The target is the stress-response A/B barrel domain-containing protein from Rhizoctonia solani.

Target sequence: MIIHCVLFKINDGDEEYKKKIRAAIEAALRAVPTISKEAEFGPPISLGDSKEYDFALIARFPDRTALDAYAKDPKHEEAKEKVIYPNVKREETIVYDLEYGANSEA

Starting minibinder sequence: HNGMSEEMMQEFMEMFMEQMEEIREEYGDDAEAFAFALSIFFSEFQDMLQEMMEQGMISEEQMEEMRRMMFDEFFDVILDFIANNS

Folding the sequences together gives this model.
């Protein structure tokens, strides 16, 4: 089982702009056929504790094959190029993928 | 061979585009409501296509072609939403 964690910093703007970008990112990524149907999105409870990261994605994949299919999905690439990259600080985006049960005994 | 006529595919896409426009018109001023409505709507139309394919009304190739067309239109709506200055 893989947990795919992505933290975004949305570009500087007022709250109305940031609400629009969060909504657009969520809609675009949920439309990608290979994303987990249980994917969850949301802003932080506390922005200060979140180091100014103001939007996150948490998605579960059964294995590496499913994650790789999502990573190279043309619709995922389109979402990044058209919606995400123009509106987030790309160089500050954190991707943290963890695998549990990697040891067959665990 | 052919599960769905070209006219039926056109009518399906016209219905899809009309519903997208209604969501934009009704919810476009509320980003959270817009995203929620778009997500539900897009999922419902994808499920409808899948069911039509499983019932033999369209081929898998036709379903995939229609999903591509739906996705392209869906992205145009999202990009317009971003560009629209409230």
């Amino acid at each position: 089982m893989i947990i795919h964690c992505v933290l975004f910093k949305i570009n500087d703007g007022d709250e109305e702009y940031k609400k629009k970008i969060r909504a657009a990112i969520e809609a675009a990524l949920r439309a990608v056929p290979t994303i987990s149907k249980e994917a969850e999105f949301g802003p932080p409870i506390s922005l200060g504790d979140s180091k100014e990261y103001d939007f996150a994605l948490i998605a579960r994949f059964p294995d590496r094959t499913a994650l790789d299919a999502y990573a190279k999905d043309p619709k995922h690439e389109e979402a990044k190029e058209k919606v995400i990259y123009p509106n987030v600080k790309r160089e500050e985006t954190i991707v943290y993928d963890l695998e549990y049960g990697a040891n067959s005994e665990a | 061979h052919n599960g769905m006529s070209e006219e039926m595919m056109q009518e399906f896409m016209e219905m899809f585009m009309e519903q997208m426009e209604e969501i934009r018109e009704e919810y476009g001023d509320d980003a959270e409501a817009f995203a929620f409505a778009l997500s539900i709507f897009f999922s419902e139309f994808q499920d409808m296509l899948q069911e039509m394919m499983e019932q033999g009304m369209i081929s898998e190739e036709q379903m995939e072609e229609m999903r591509r067309m739906m996705f392209d239109e869906f992205f145009d709506v999202i990009l317009d939403f971003i560009a629209n200055n409230s």

Every structure and outcome here was computed by modelling, and none was measured in an experiment.

The first mutant carried F81D and ranked worse than the starting design, which remained the reference. Phe81, in the binder's third helix, had rested against the target's Lys20 and Ala23 while making a backbone hydrogen bond to Lys20. With aspartate there, the binder could not be placed reliably. An acid beside a lysine may look attractive, but lysine also has a long nonpolar stem, and covering that stem probably mattered more.

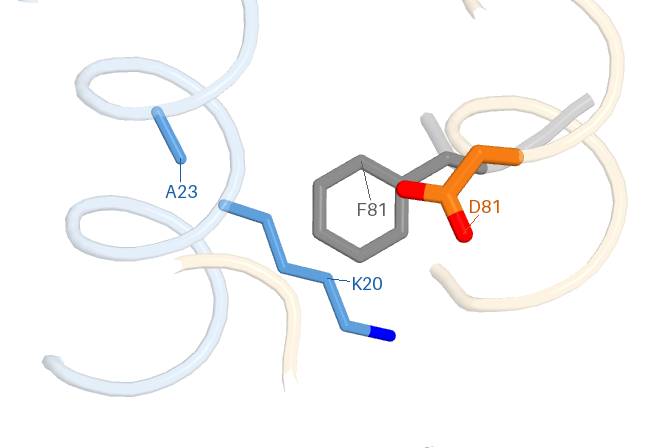
F81D near the target's Lys20 and Ala23, with the old side chain in gray, the new one in orange and target residues in blue. These views use one predicted model apiece and draw its polar contacts as dashes; the text counts only contacts that most of the models share.

L79S together with I82L weakened predicted binding. In the same binder helix, Leu79 had touched the target's Lys82, and Ile82 had fitted against its Ile21 and Ala24. Serine removed nonpolar bulk and leucine moved a branch point, but the mutant's position was too uncertain to show which mattered. Neither swap was kept.

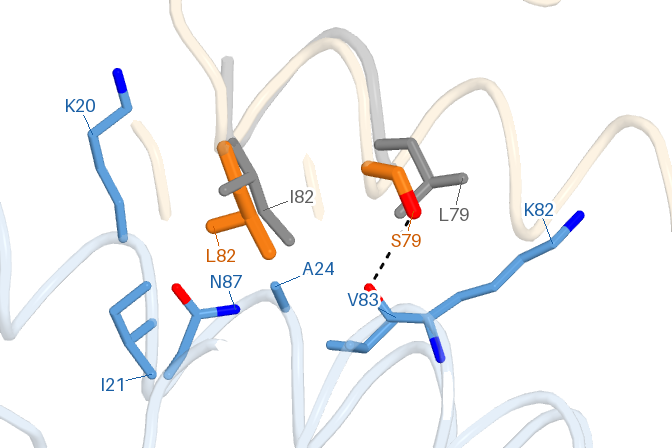
L79S and I82L, with target residues including Ile21, Ala24 and Lys82.

With F42Y and F81W, predicted binding was stronger. Tyr42, in the binder's second helix, lay against the target's Ala31 as phenylalanine had. Trp81 retained the backbone hydrogen bond to target Lys20 and the packing on Lys20 and Ala23, while binder Phe71 gained contact with target Glu78. The larger aromatic side chains may have covered the same surface more fully, though neither could be credited alone. This mutant became the reference.

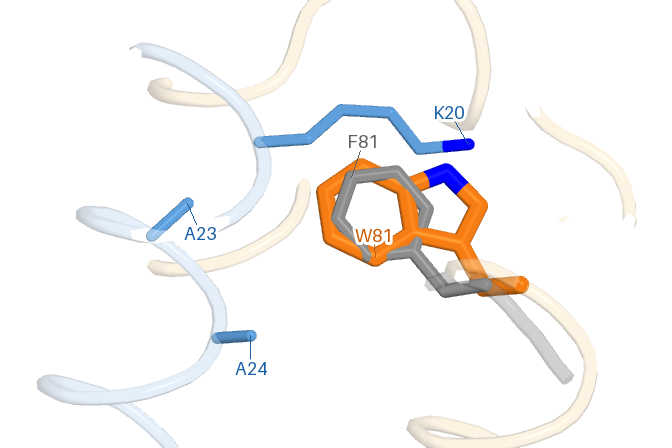
F81W beside the target's Lys20, Ala23 and Ala24.

The pair A31N and L79Q was predicted to be very harmful and was dropped. The binder's own Ala31, near the start of its second helix, had touched the target's Lys19 and Lys20, and Leu79 had touched target Lys82. No dependable complex emerged. Both swaps put polar amides where nonpolar groups had met lysines, a plausible cost at either site.

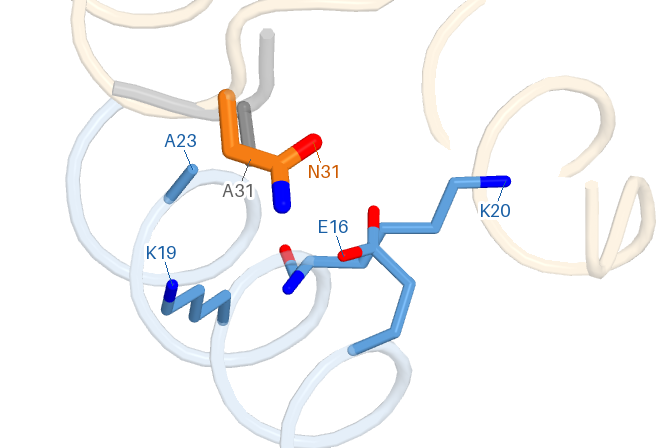
A31N near the target's Glu16, Lys19, Lys20 and Ala23.

F71Y on its own ranked worse, leaving the reference unchanged. Phe71, in the binder's third helix, had contacted the target's Ala31, Lys75 and Glu78. Tyrosine kept the latter two and formed a hydrogen bond to the backbone of Lys75, but lost target Ala31. Elsewhere, binder Ser39 reached target Arg30 and binder Ala31 left target Lys20. The new hydrogen bond apparently did not repay the disturbed packing.

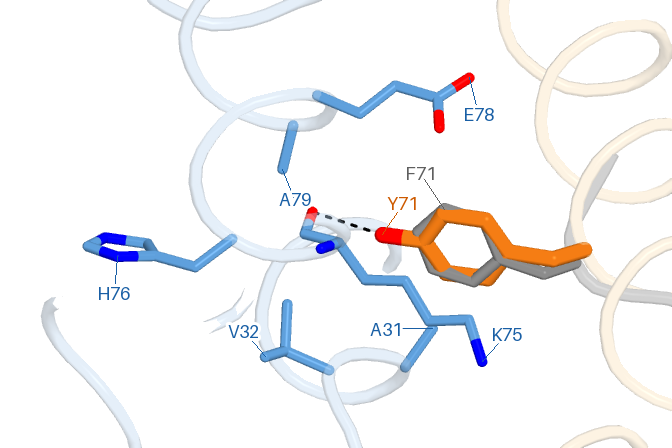
F71Y among target residues including Ala31, Lys75 and Glu78.

Predicted binding was much weaker with F71M and I78K, and both were discarded. The binder had no well-defined placement. Methionine replaced the flat ring at position 71 with a flexible chain, and lysine brought a charge to where Ile78, further along the helix, had covered the target's Ala24 and Ala27. Alanines offer a charge no partner, so the lysine was a likely, though unproven, cause.

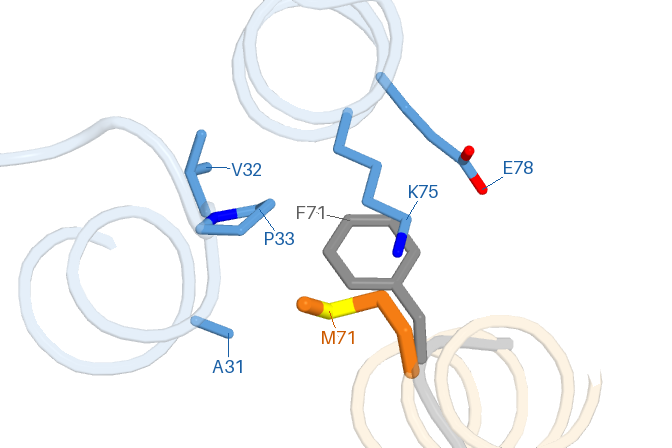
F71M, laid onto the earlier design's pose, near the target's Ala31, Val32, Lys75 and Glu78.

A mutant combining A35D with F71Y ranked far worse and was not carried forward. Ala35, in the binder's second helix, had sat against the target's Ala23, and the new contacts could not be established. Since F71Y alone had done less damage, the aspartate probably added to it. It is a poor helix former, and it put a charge against a nonpolar spot near the target's acidic Glu26.

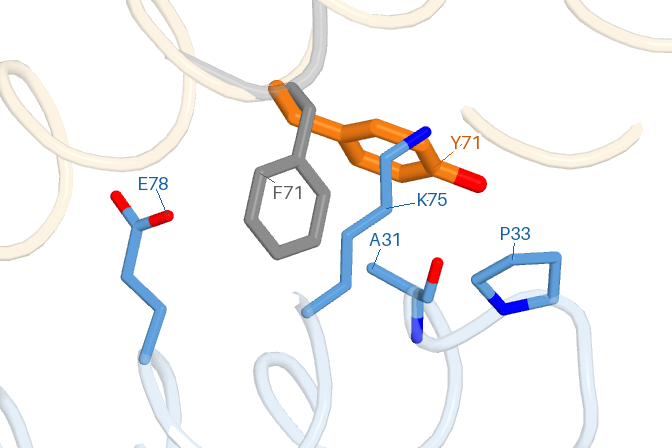
F71Y, laid onto the earlier design's pose, near the target's Ala31, Lys75 and Glu78.

A31P with F74L ranked better. Binder Pro31 kept alanine's contacts with the target's Lys19 and Lys20. Proline disrupts the middle of a helix but often suits its first turn, where it may stiffen the backbone. In the third helix, Phe74 had pressed on the target's Ala27 and Ala31, which leucine only grazed, while binder Ile78 now reached target Ala28. The smaller side chain may have let that helix settle closer, although the swaps were not separated. Both entered the reference.

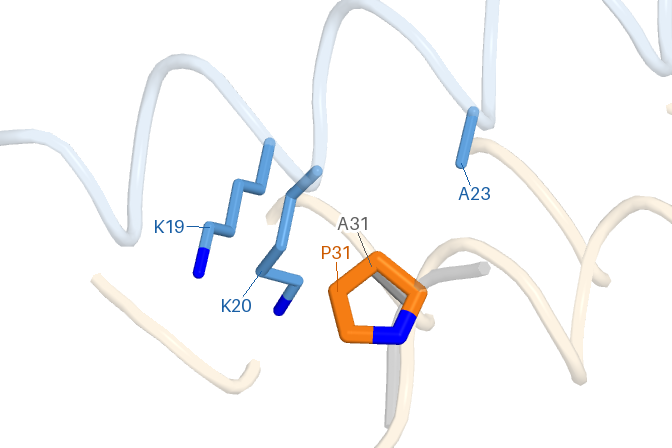
A31P beside the target's Lys19, Lys20 and Ala23.

The single swap F75I was predicted to be helpful and was also adopted. In the binder's third helix, Phe75 had touched the target's Ala28, Ala79, Lys82 and Val83. Isoleucine gave up Ala79 but kept the rest, and its neighbours gained: binder Phe71 reached target Val32, and binder Ile78 reached target Val83. A compact, branched side chain seemed to let the whole helix face fit more closely.

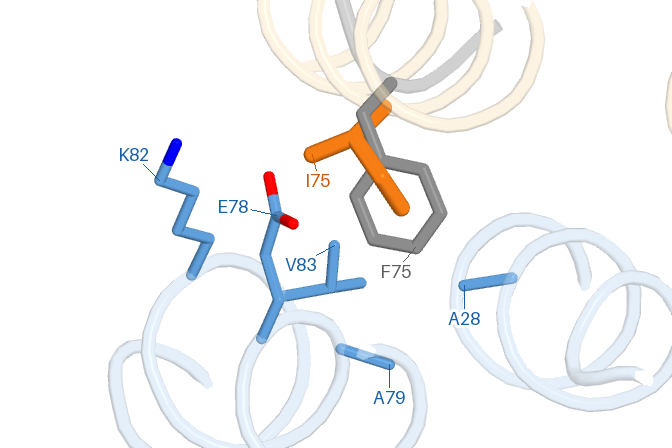
F75I with the target's Ala28, Glu78, Ala79, Lys82 and Val83.

N84S was predicted to be harmless but brought no gain, so the reference stood. Asn84, in the binder's tail, only brushed the target's Lys20, and serine did the same. Binder Leu38 lost contact with target Ala27, without an evident cost.

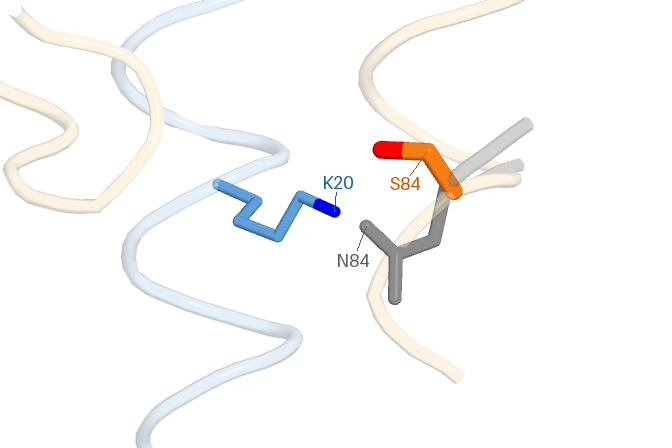
N84S near the target's Lys20.

I75Y and I82W together made predicted binding far weaker and were rejected. Binder Ile75 had fitted against the target's Ala28, Lys82 and Val83, and binder Ile82 against Ile21 and Ala24. With large rings at both sites, no reliable binding arrangement was found. Crowding was a reasonable explanation, although either swap could have been responsible.

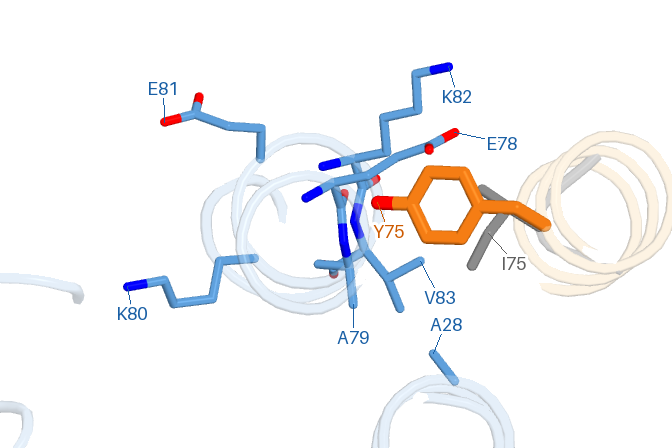
I75Y, laid onto the earlier design's pose, among target residues including Ala28, Lys82 and Val83.

The mutant with A35K and L74Q ranked about level with the reference and did not replace it. Binder Lys35 preserved the contact with target Ala23 and added packing and a salt bridge with Glu26. Binder Gln74 only skimmed target Ala31, no longer reaching Ala27, which binder Leu38 also left. Exposed salt bridges often yield little because water already solvates both charges, but a gain could also have been cancelled by these losses.

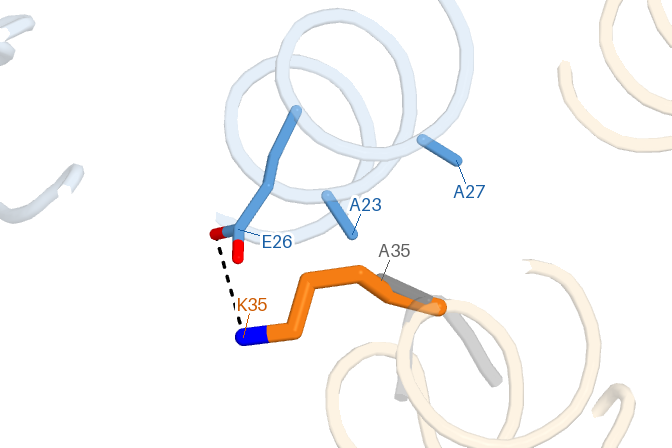
A35K beside the target's Ala23, Glu26 and Ala27.

A35E with I78Y was predicted to be severely harmful and was set aside, with no trustworthy pose to inspect. Binder Ile78 had been central, touching the target's Ala24, Ala27, Ala28 and Val83, and tyrosine may have been too large there. Glutamate at binder position 35, facing target Ala23, may also have been repelled by Glu26. That would fit the earlier results with aspartate and lysine, though none of these residues was tried alone.

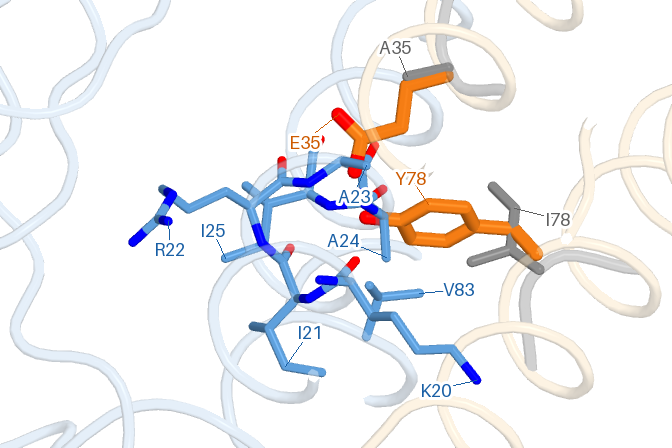
I78Y and A35E, laid onto the earlier design's pose, near target residues including Ala23, Ala24 and Val83.

L74A and I82Y ranked far worse, so the reference held. Binder Ala74 retained only a faint contact with target Ala31. Binder Tyr82 traded isoleucine's packing on the target's Ile21 and Ala24 for a hydrogen bond to Asn87. Other contacts appeared too: a salt bridge from binder Asp47 to target Lys37, and packing of binder Trp81 on target Ala24 and binder Asn85 on target Lys20. However, binder Ile75 and Ile78 both lost target Val83, and binder Leu38 lost target Ala27. The peripheral gains apparently could not replace the nonpolar centre.

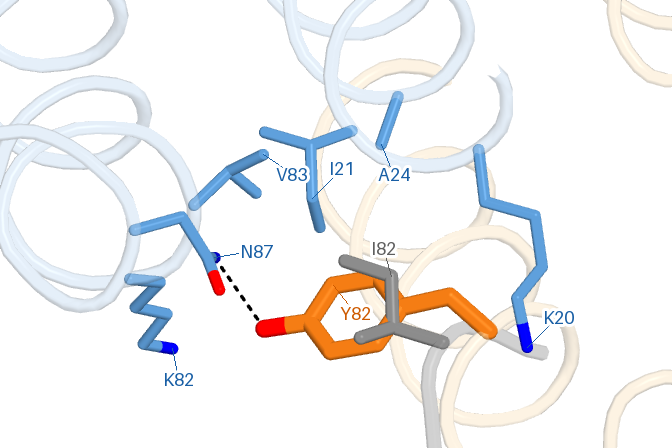
I82Y among target residues including Ile21, Ala24, Val83 and Asn87.

Predicted binding was weaker after P31V, and proline was retained. Valine touched the same target residues, Lys19 and Lys20, so the contacts did not explain the difference. Proline's advantage over valine may have lain in how it shaped the start of the binder's helix.

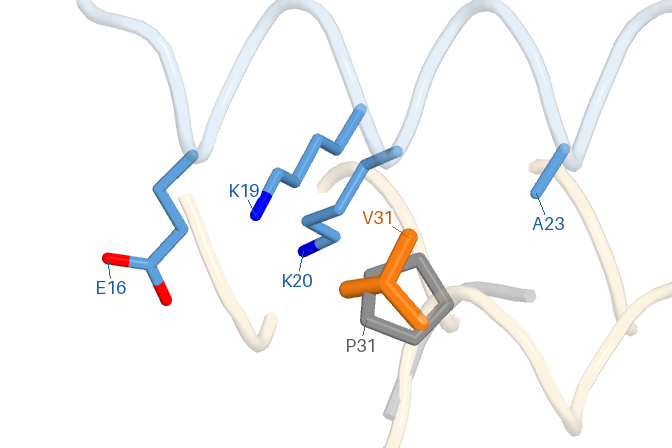
P31V near the target's Glu16, Lys19, Lys20 and Ala23.

W81E combined with N84E ranked worse and was not kept. Binder Glu81 only grazed target Lys20, losing tryptophan's packing there and on Ala23, along with the backbone hydrogen bond. Binder Glu84 made no lasting contact with the target. As with F81D, negative charge seemed a poor substitute for an aromatic surface over this lysine.

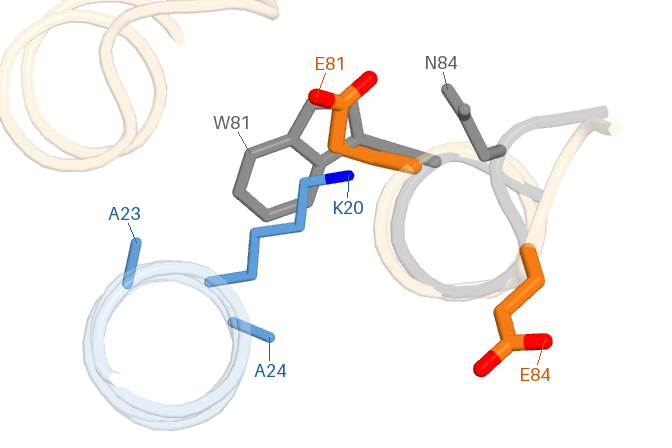
W81E and N84E near the target's Lys20, Ala23 and Ala24.

Q62D left predicted binding essentially unchanged, and the reference stayed. Position 62 lay in the binder's third helix but away from the interface, and neither glutamine nor aspartate consistently touched the target.

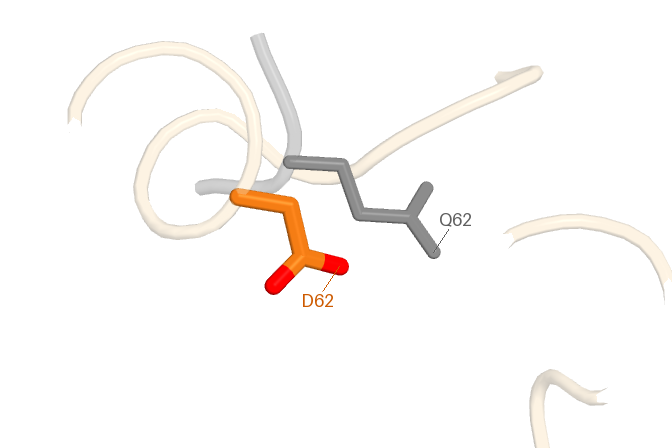
Q62D, with no target residue close enough to be drawn.

S39Y with I78F was predicted to be harmful, and neither was adopted. In the binder's second helix, Ser39 had only brushed the target's Ala27 and Arg30, whereas tyrosine lay against Arg30 and Ala31. Binder Phe78 kept target Ala24 and Ala27 but lost Ala28 and Val83. Binder Leu38 also left target Ala27, and binder Trp81 left target Ala23. The added bulk at one or both sites may have propped the surfaces apart.

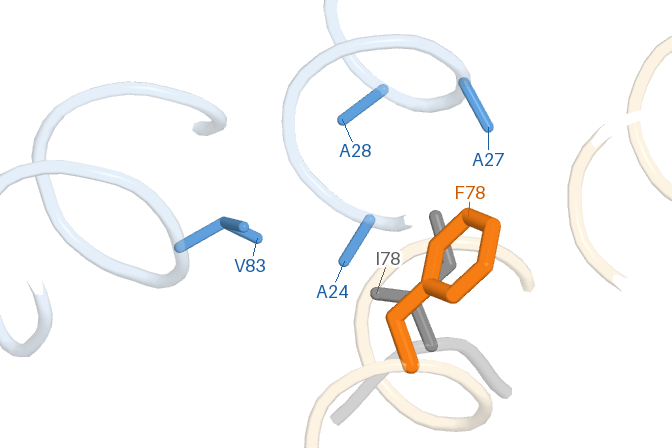
I78F with the target's Ala24, Ala27, Ala28 and Val83.

The best design overall was therefore the reference carrying A31P, F42Y, F74L, F75I and F81W. It ranked far better than the starting design, and its interface was predicted with confidence.

Final sequence: HNGMSEEMMQEFMEMFMEQMEEIREEYGDDPEAFAFALSIFYSEFQDMLQEMMEQGMISEEQMEEMRRMMFDELIDVILDWIANNS

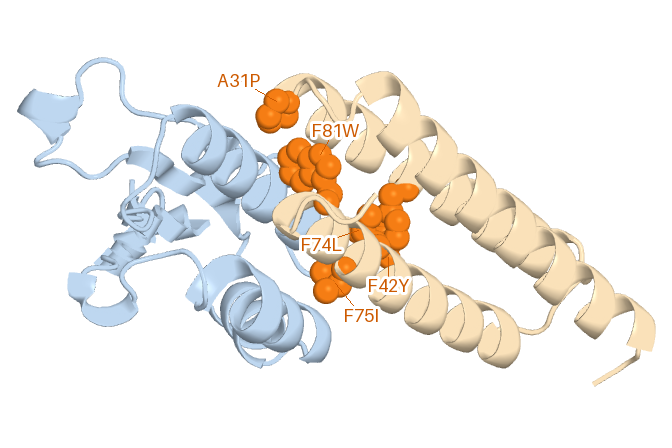
The whole final complex, with the target in pale blue, the binder in pale orange and the side chains that differ from the start as orange spheres.

The predictions favored a close, mostly nonpolar fit over the target's alanine-rich helix and the neighbouring Lys82 and Val83. At its centre, the preferred binder residues were isoleucines at 75, 78 and 82, which together covered target Ile21, Ala24, Ala27, Ala28 and Val83, with Leu79 alongside. Aromatic residues suited the flanks: Phe71 against target Ala31, Val32, Lys75 and Glu78, Tyr42 against target Ala31, and Trp81 over target Lys20 and Ala23. Proline was favored at binder position 31. Position 35 accepted alanine or lysine, and 74 accepted leucine or glutamine, the latter in each case tried only as a pair.

The predictions argued against large rings at binder positions 75, 78 and 82, acids at 35 and 81, polar residues at 78 and 79, and tyrosine at 71, though much of that evidence came from paired swaps. New hydrogen bonds and salt bridges were not favored when they came at the expense of the central packing.